User: The target is bacterial 2-amino-4-hydroxy-6-hydroxymethyldihydropteridine pyrophosphokinase, and the starting design is an 89-residue minibinder.

Target: MCWALKNRLEQNTTTRNPPLALIAIGANIGNPVATVLRAVERLVDLSAGPILRSSLWRTTPVDCPPGTPPFVNAAAAILPLPDETPESLLQKLLAIENEFGRTRTGHNAPRTLDLDLIAFGTETRQSADLTLPHPRAHARRFVLQPLAEIVPAFLLPGHNATIAELLATLPEGERIERLQIAPAFAIAARIVQRK

Starting design: DMVDEALAYVREALADFPGYELWWPKYDTPEVVLVQWIVGRKRPSGRYMLDMVFLFEFDKSGRLLKVTRRLANPDGTLRDPEVLFDANQ

The two are predicted to dock like this:
Amino acid sequence: MCWALKNRLEQNTTTRNPPLALIAIGANIGNPVATVLRAVERLVDLSAGPILRSSLWRTTPVDCPPGTPPFVNAAAAILPLPDETPESLLQKLLAIENEFGRTRTGHNAPRTLDLDLIAFGTETRQSADLTLPHPRAHARRFVLQPLAEIVPAFLLPGHNATIAELLATLPEGERIERLQIAPAFAIAARIVQRK
Amino acid sequence: DMVDEALAYVREALADFPGYELWWPKYDTPEVVLVQWIVGRKRPSGRYMLDMVFLFEFDKSGRLLKVTRRLANPDGTLRDPEVLFDANQ
């Protein structure tokens, strides 16, 4: 019984039962691999504990204009700070996107990074500024595949299904491949982001 | 009992890695109860490092069905799951 396990753990260790917040990551402009790795490093700073991060995945855009470059997608699960809300976390994600895509001039700057809040524990939202869980994540292989790598058992609110179960029900057609990142490159990218 | 058995897997991991902290999100599906244990430690920089993740699966009566563990790679990705217990074996 899960209750009995919880009680024993709370008695014997310093344990924490926070929600997980799930974040989808995407980039397709410039060097998207480096962009996604830098974004992951920024997400570490938002977590009250270690993060779970996926491999990088290359995907062919499905709902984008013809000629759109392929995306690099990933996912992260973070442990929100004690006072964090879905809304406050969303604002932090938007701030990170702006840092990656800002220009110093009045030019229309394309976004180089997409960060989507997919879920925040069991929380739901239906406001103009936030729909939670993300309204389309359950139908998107480029969201579900990276998430299934790190949190296959996460129950997506309102869907009565885990991430792994949702992924298994998707129709074929979306091309996705796991990227092989050389260890030396991954380490160097982390060092550069730290300054 | 089954609870003590699950605790044995966690205690073994903690014995080798002093100073670890535990976070355990819980998921309650119609068929099973899933408990994910995130094991990590705080680095001198103040940032956390991921060490491993456990996934425990129980039936609704509290019987342990499966335990898997994934060690973290140096780059923060997870290695393939290692099955530590499977009631169907």

How does the design sit on the target?

Expert: It binds mainly through its strands. In the first, Leu22 and Trp24 pair with the backbone of target Arg16, while Trp23 nestles among target Arg16, Pro18, Gly49, Pro50 and Leu79. Binder Ile38, Tyr48 and Leu50 cover the patch around target Pro50 and Leu52, and binder Arg47 forms salt bridges with target Glu41 and Asp45. All structures and outcomes here are computed, with no experimental confirmation.

User: What does V3M/Y27W do?

Expert: Predicted binding is essentially unchanged, so the starting design remains the incumbent, the best so far. Binder position 3, in the first helix, has no lasting contact either way. On the first strand, Trp27 keeps tyrosine's packing against target Ala153 and Phe154 and adds Leu20, but the pose shifts and binder Leu22 loses its backbone hydrogen bond.

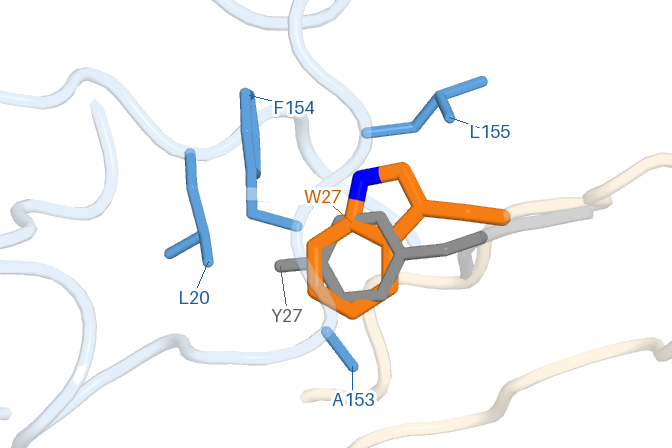
Y27W with target Leu20, Ala153, Phe154 and Leu155, showing the old side chain in gray, the new in orange and target residues in blue. Each close-up shows one of several predicted models, with close polar atoms joined by dashes; only those that persist from model to model count as bonds in the text.

User: And E21L?

Expert: It is predicted to impair binding. Glu21, on the binder's first strand, forms a salt bridge with target Arg16, whereas leucine contacts target Leu9. The pose shifts, binder Leu22 loses its backbone bond, and binder Trp23 leaves target Arg16 and Pro18. The charge pair probably helps hold this strand in place.

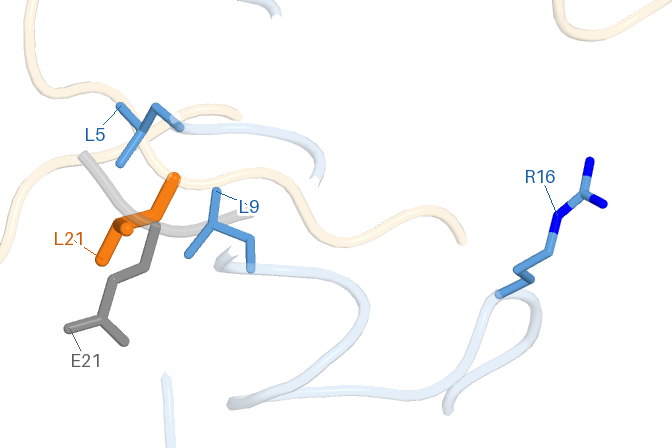
E21L with target Leu5, Leu9 and Arg16.

User: How does L71P fare?

Expert: This variant is a better predicted binder and becomes the incumbent. Neither residue at this fourth-strand position contacts the target steadily, so the effect appears indirect. Elsewhere, binder Arg11 and Lys26 gain hydrogen bonds to the backbones of target Arg8 and Pro18, and binder Tyr20 meets target Thr13. Proline's restricted backbone may subtly adjust the fold.

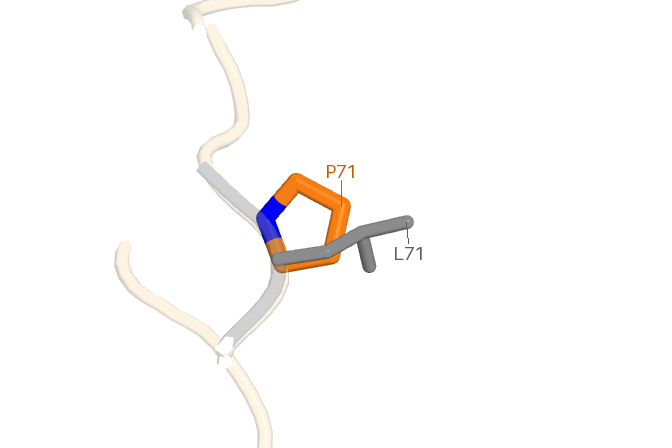
L71P, with no target residue near enough to draw.

User: What about adding D1Y/P74F?

Expert: The calculation disfavors it. Binder loop residue Pro74 only grazes target Phe185, while Phe74 packs against target Arg190 and bonds to it through the backbone. However, replacing binder Asp1 removes a salt bridge to target Arg8, and binder Arg11 also loses its bond there. Those losses may outweigh the gain, though neither change is isolated.

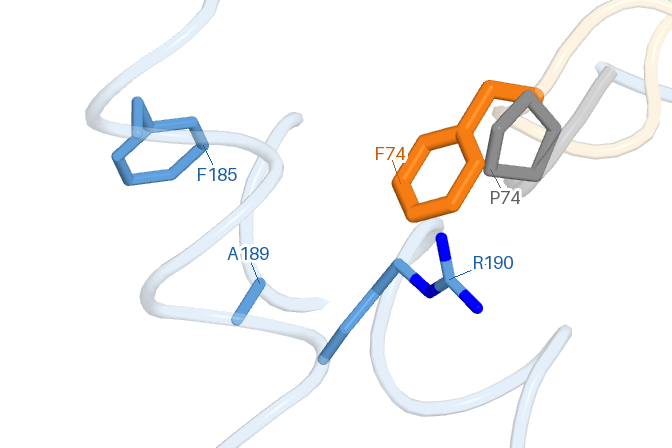
P74F with target Phe185, Ala189 and Arg190.

User: What happens with F58Q?

Expert: Predicted binding holds level, and the incumbent stays. On the binder's third strand, Phe58 rests against target Met1 and Leu5. Glutamine instead contacts target Met1 and Cys2 and hydrogen-bonds to their backbones. With the binder's Asp1 salt bridge and Lys26 backbone bond lost, this looks like an even trade.

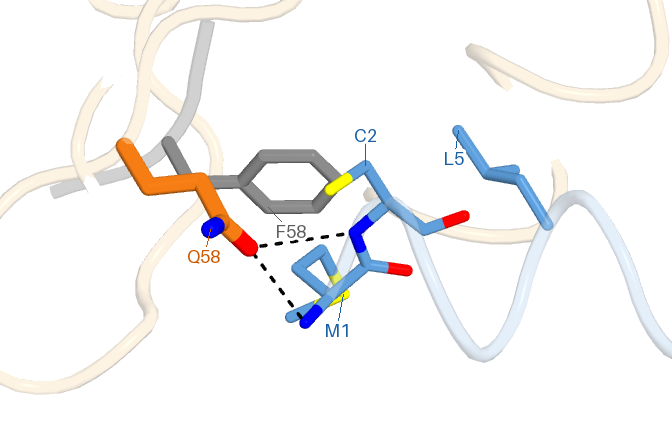
F58Q with target Met1, Cys2 and Leu5.

User: And W23V/G76Y?

Expert: This pair is predicted to destabilize the complex severely. No reliable pose emerges, so new contacts cannot be described. Valine is probably too small to fill the space occupied by binder Trp23, although replacing loop residue Gly76, which skims target Arg53, could also contribute.

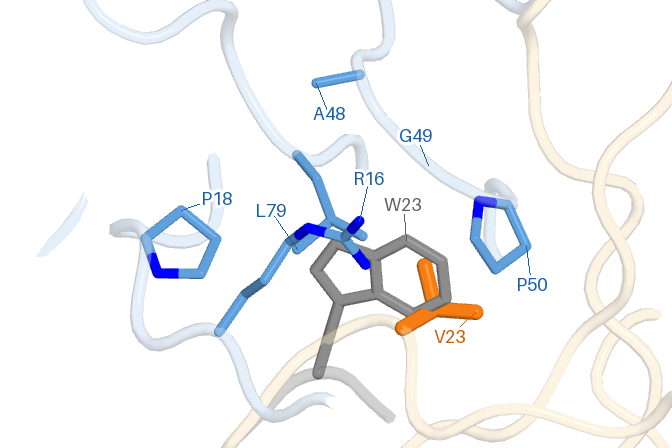
W23V laid onto the earlier design's pose, with target Arg16, Pro18, Gly49, Pro50 and Leu79.

User: What does W23Y/P25Q do?

Expert: It is predicted to improve binding, and both first-strand changes join L71P in the incumbent. Tyr23 keeps tryptophan's packing partners. Gln25 retains proline's contact with target Leu20 and adds a hydrogen bond to the backbone of target Pro18, which may secure the strand. The pose shifts, gaining contacts with target Thr15, Leu155 and Asn160 while giving up some with Arg8. Neither change can be credited alone.

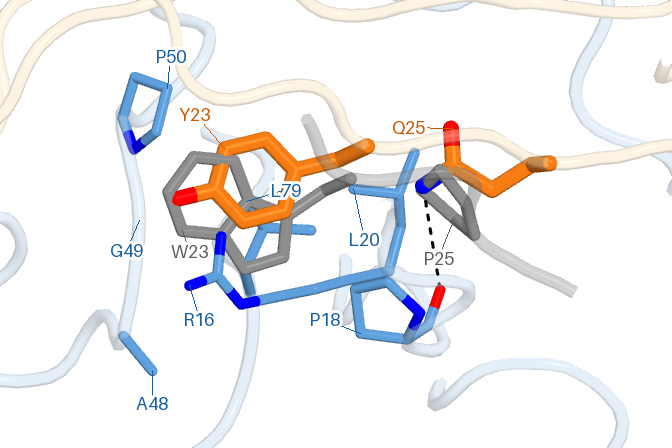
W23Y/P25Q with target Arg16, Pro18, Leu20, Pro50 and Leu79.

User: How about P74Q?

Expert: The calculation shows no clear preference, so Pro74 stays. Its backbone now hydrogen-bonds to target Arg190, whereas glutamine makes no lasting contact. A new salt bridge between binder Arg11 and target Glu10 may compensate, or the lost bond may matter little.

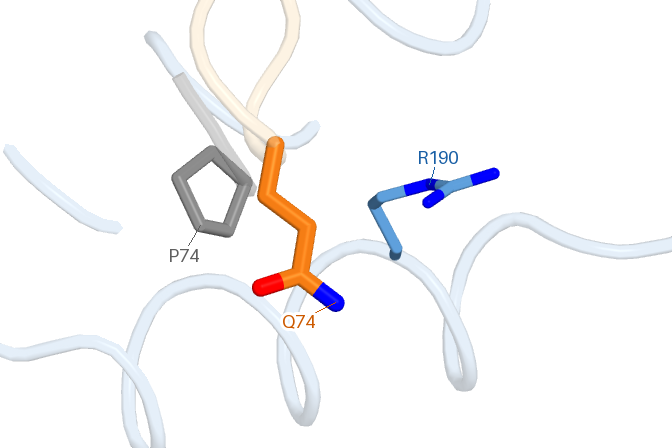
P74Q with target Arg190.

User: And M49L?

Expert: It is an equivalent predicted binder and is not kept. Both methionine and leucine at this third-strand position merely brush target Pro50, so the swap alters little at the interface.

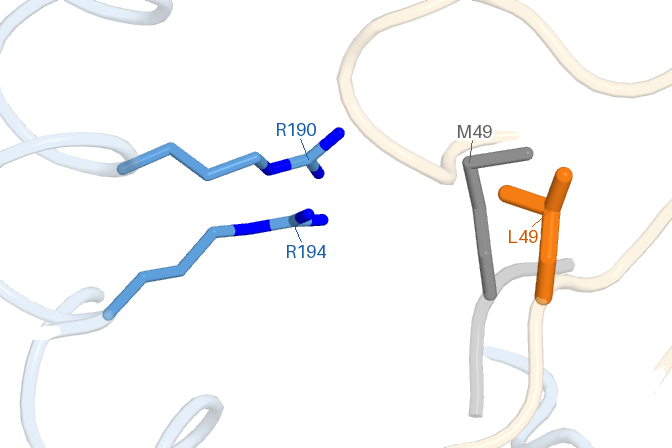
M49L with target Arg190 and Arg194.

User: What comes of Y23S/L78Y?

Expert: The variant is a much poorer predicted binder. Ser23 retains only target Arg16, losing the ring's contacts with Pro18, Gly49, Pro50 and Leu79. In the binder's loop, Leu78 packs against target Ile150, while Tyr78 hardly reaches target Leu52 and Arg53. Lost nonpolar packing at either position could be responsible.

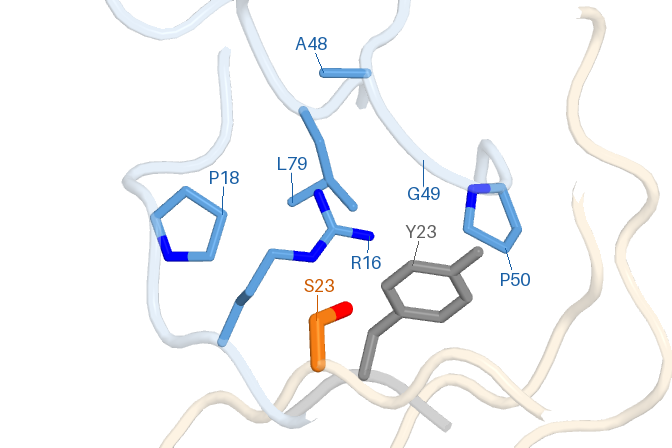
Y23S with target Arg16, Pro18, Gly49, Pro50 and Leu79.

User: What about I38W?

Expert: It is predicted to destabilize the complex. Ile38, on the binder's second strand, contacts target Leu52, and tryptophan also reaches Leu20, Pro50, Ile51 and Leu79. Yet binder Glu21 loses its salt bridge, and binder Tyr23 and Tyr27 lose target Pro18 and Leu155, respectively. The bulky ring seems to gain its contacts at the first strand's expense.

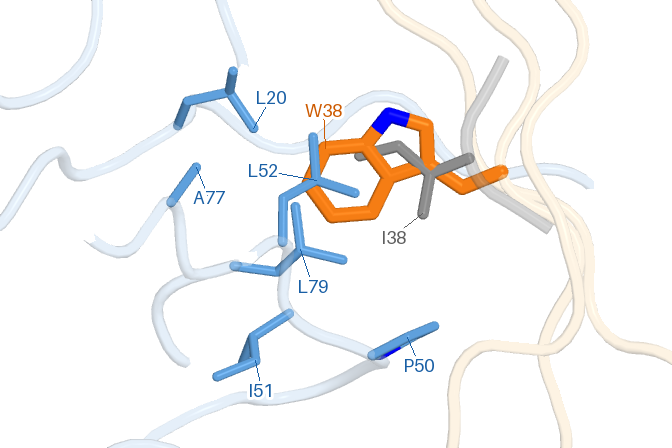
I38W with target Leu20, Pro50, Ile51, Leu52 and Leu79.

User: How does L34R compare?

Expert: Predicted binding is about the same, and the incumbent stands. Arginine on the second strand lies against target Ala153 as leucine does, plausibly using the nonpolar stem of its side chain. Binder Thr29 gains target Leu155 while binder Pro30 leaves target Asn160.

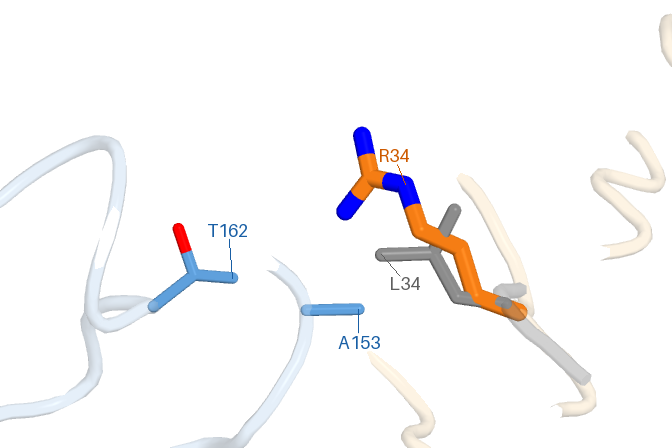
L34R with target Ala153 and Thr162.

User: And Y23D/G76W?

Expert: The calculation strongly disfavors this variant and yields no dependable pose. Aspartate would put a small, charged group where binder Tyr23 covers a largely nonpolar patch, a likely cost despite nearby target Arg16. Tryptophan might also strain the binder's loop at Gly76, so the blame cannot be divided.

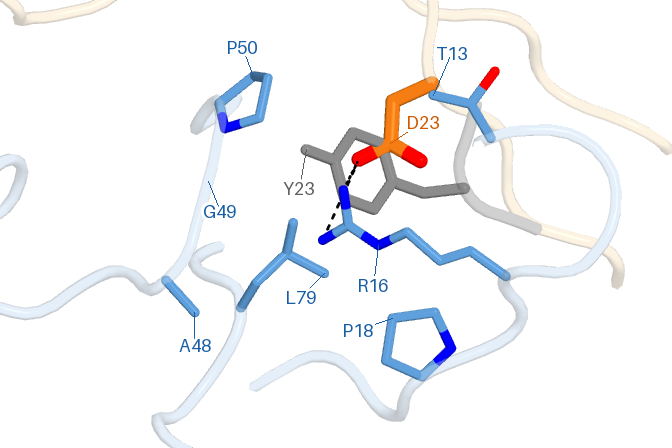
Y23D with target Arg16, Pro18, Gly49, Pro50 and Leu79.

User: What does Y27K/R47Q do?

Expert: Together these changes are predicted to impair binding. Binder Tyr27 lies against target Ala153, Phe154 and Leu155, but lysine only grazes Leu155. On the third strand, Gln47 loses all of arginine's steady contacts, including the salt bridges to target Glu41 and Asp45 and the packing against Val44. Either loss could matter.

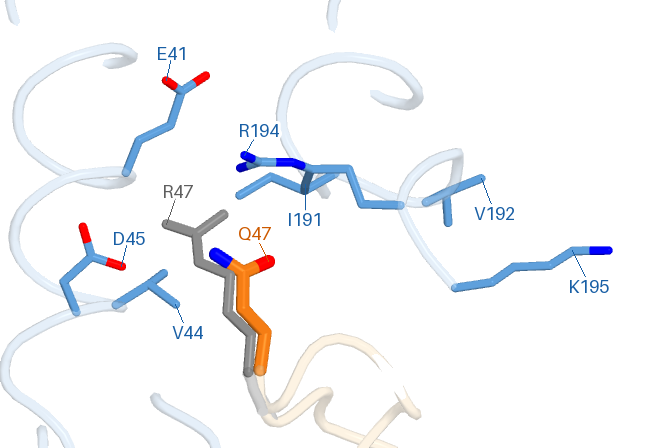
R47Q with target Glu41, Val44 and Asp45.

User: And R11S/R47Y?

Expert: Predicted binding is comparable, so neither change is carried forward. Tyr47 gives up the salt bridges but keeps target Val44, hydrogen-bonds to Asp45 and reaches Lys195. In the binder's first helix, Ser11 trades arginine's contacts with target Thr13 for packing against Leu9. This suggests position 47 can do without a charge if other contacts replace it.

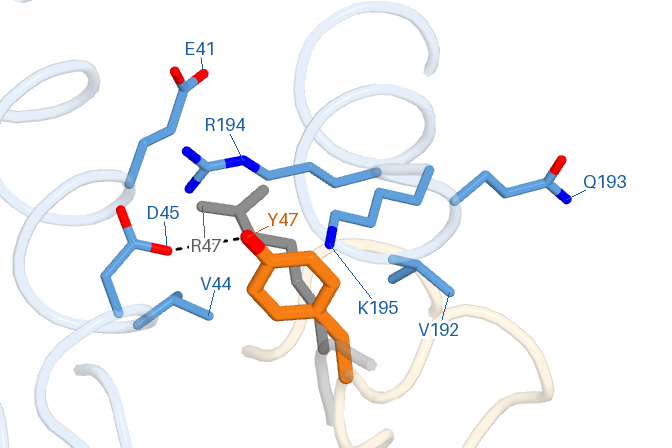
R47Y with target Glu41, Val44, Asp45 and Lys195.

User: What about D28L/P74Y?

Expert: The calculation puts it level with the incumbent, which stays. Binder position 28, on the first strand, scarcely meets target Leu155 with either side chain. Tyr74 exchanges the backbone bond to target Arg190 for packing against Phe185, with no evident benefit.

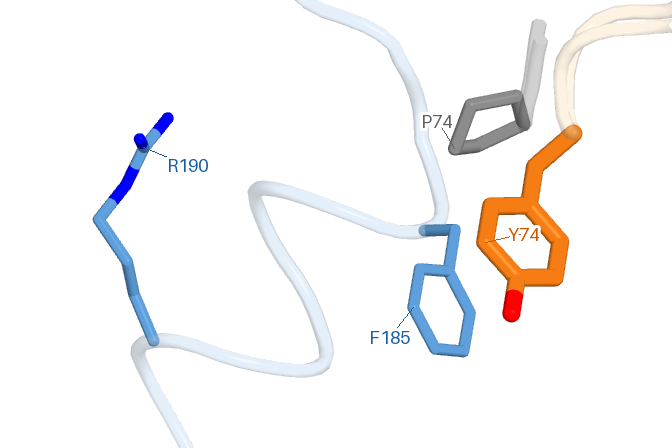
P74Y with target Phe185 and Arg190.

User: How does P74K fare?

Expert: It makes no appreciable difference to predicted binding and is not kept. Lysine loses the bond to target Arg190 and gains no steady contact, suggesting that this bond contributes little.

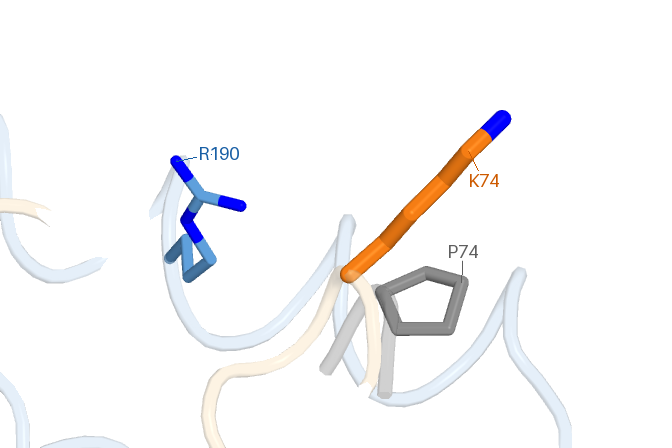
P74K with target Arg190.

User: And D28E/M49I?

Expert: The calculation is indifferent, and the incumbent remains. Both changes preserve side-chain character at the fringe of the interface, where binder positions 28 and 49 still only skim target Leu155 and Pro50. Binder Thr77 gains a contact with target Arg53, to no clear effect.

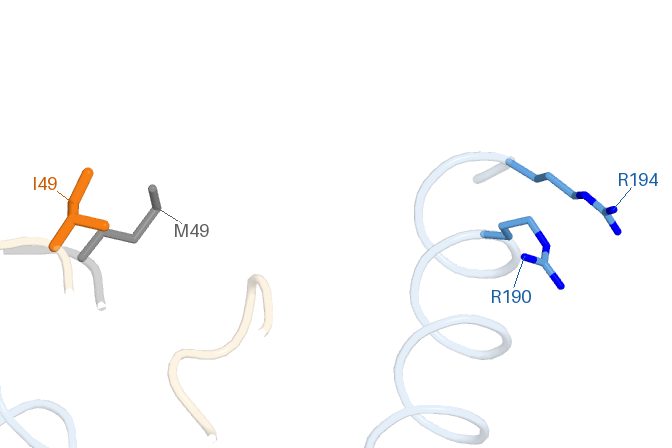
M49I with target Arg190 and Arg194.

User: Which design is best overall?

Expert: The one carrying W23Y/P25Q/L71P. It is a far better predicted binder than the start, and its interface is modelled with confidence.

Final design: DMVDEALAYVREALADFPGYELYWQKYDTPEVVLVQWIVGRKRPSGRYMLDMVFLFEFDKSGRLLKVTRRPANPDGTLRDPEVLFDANQ

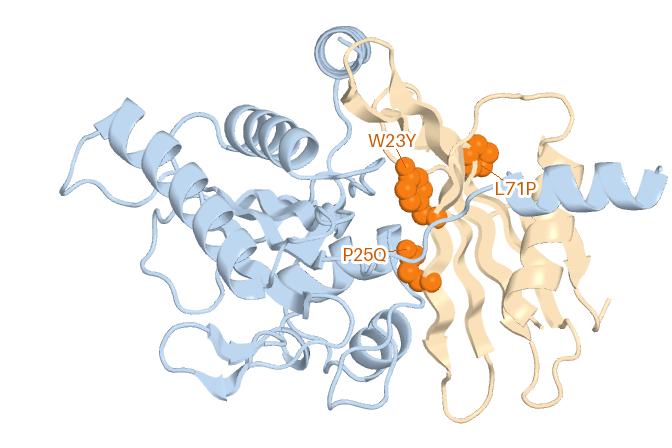
The final complex, with the target pale blue, the binder pale orange and the W23Y/P25Q/L71P side chains as orange spheres.

User: What does this target want from a binder?

Expert: The predictions favor a first strand paired with the target's backbone at Arg16, supported by an acidic side chain at binder position 21. Binder position 23 suits an aromatic ring against target Pro18, Gly49, Pro50 and Leu79. Tyrosine there is favored together with a hydrogen-bonding Gln25, and binder Pro71 appears to help indirectly.

Around that core, the favored designs have an aromatic residue at binder position 27 against target Ala153 and Phe154, and a moderately sized nonpolar one at 38 against target Leu52. Binder position 47 accepts arginine or tyrosine, both able to reach target Val44 and Asp45. Binder Tyr48 and Leu50 also line the interface, though no variant tests them, while positions 28, 34, 49 and 74 tolerate some substitution without predicted gain.

The predictions argue against replacing the acid at binder position 21 with a nonpolar residue, crowding 38, or stripping the contacts of 27 and 47 together. Small or acidic residues at 23 accompany the largest predicted losses, but always alongside a bulky aromatic at 76 or 78, so both kinds of change are best avoided.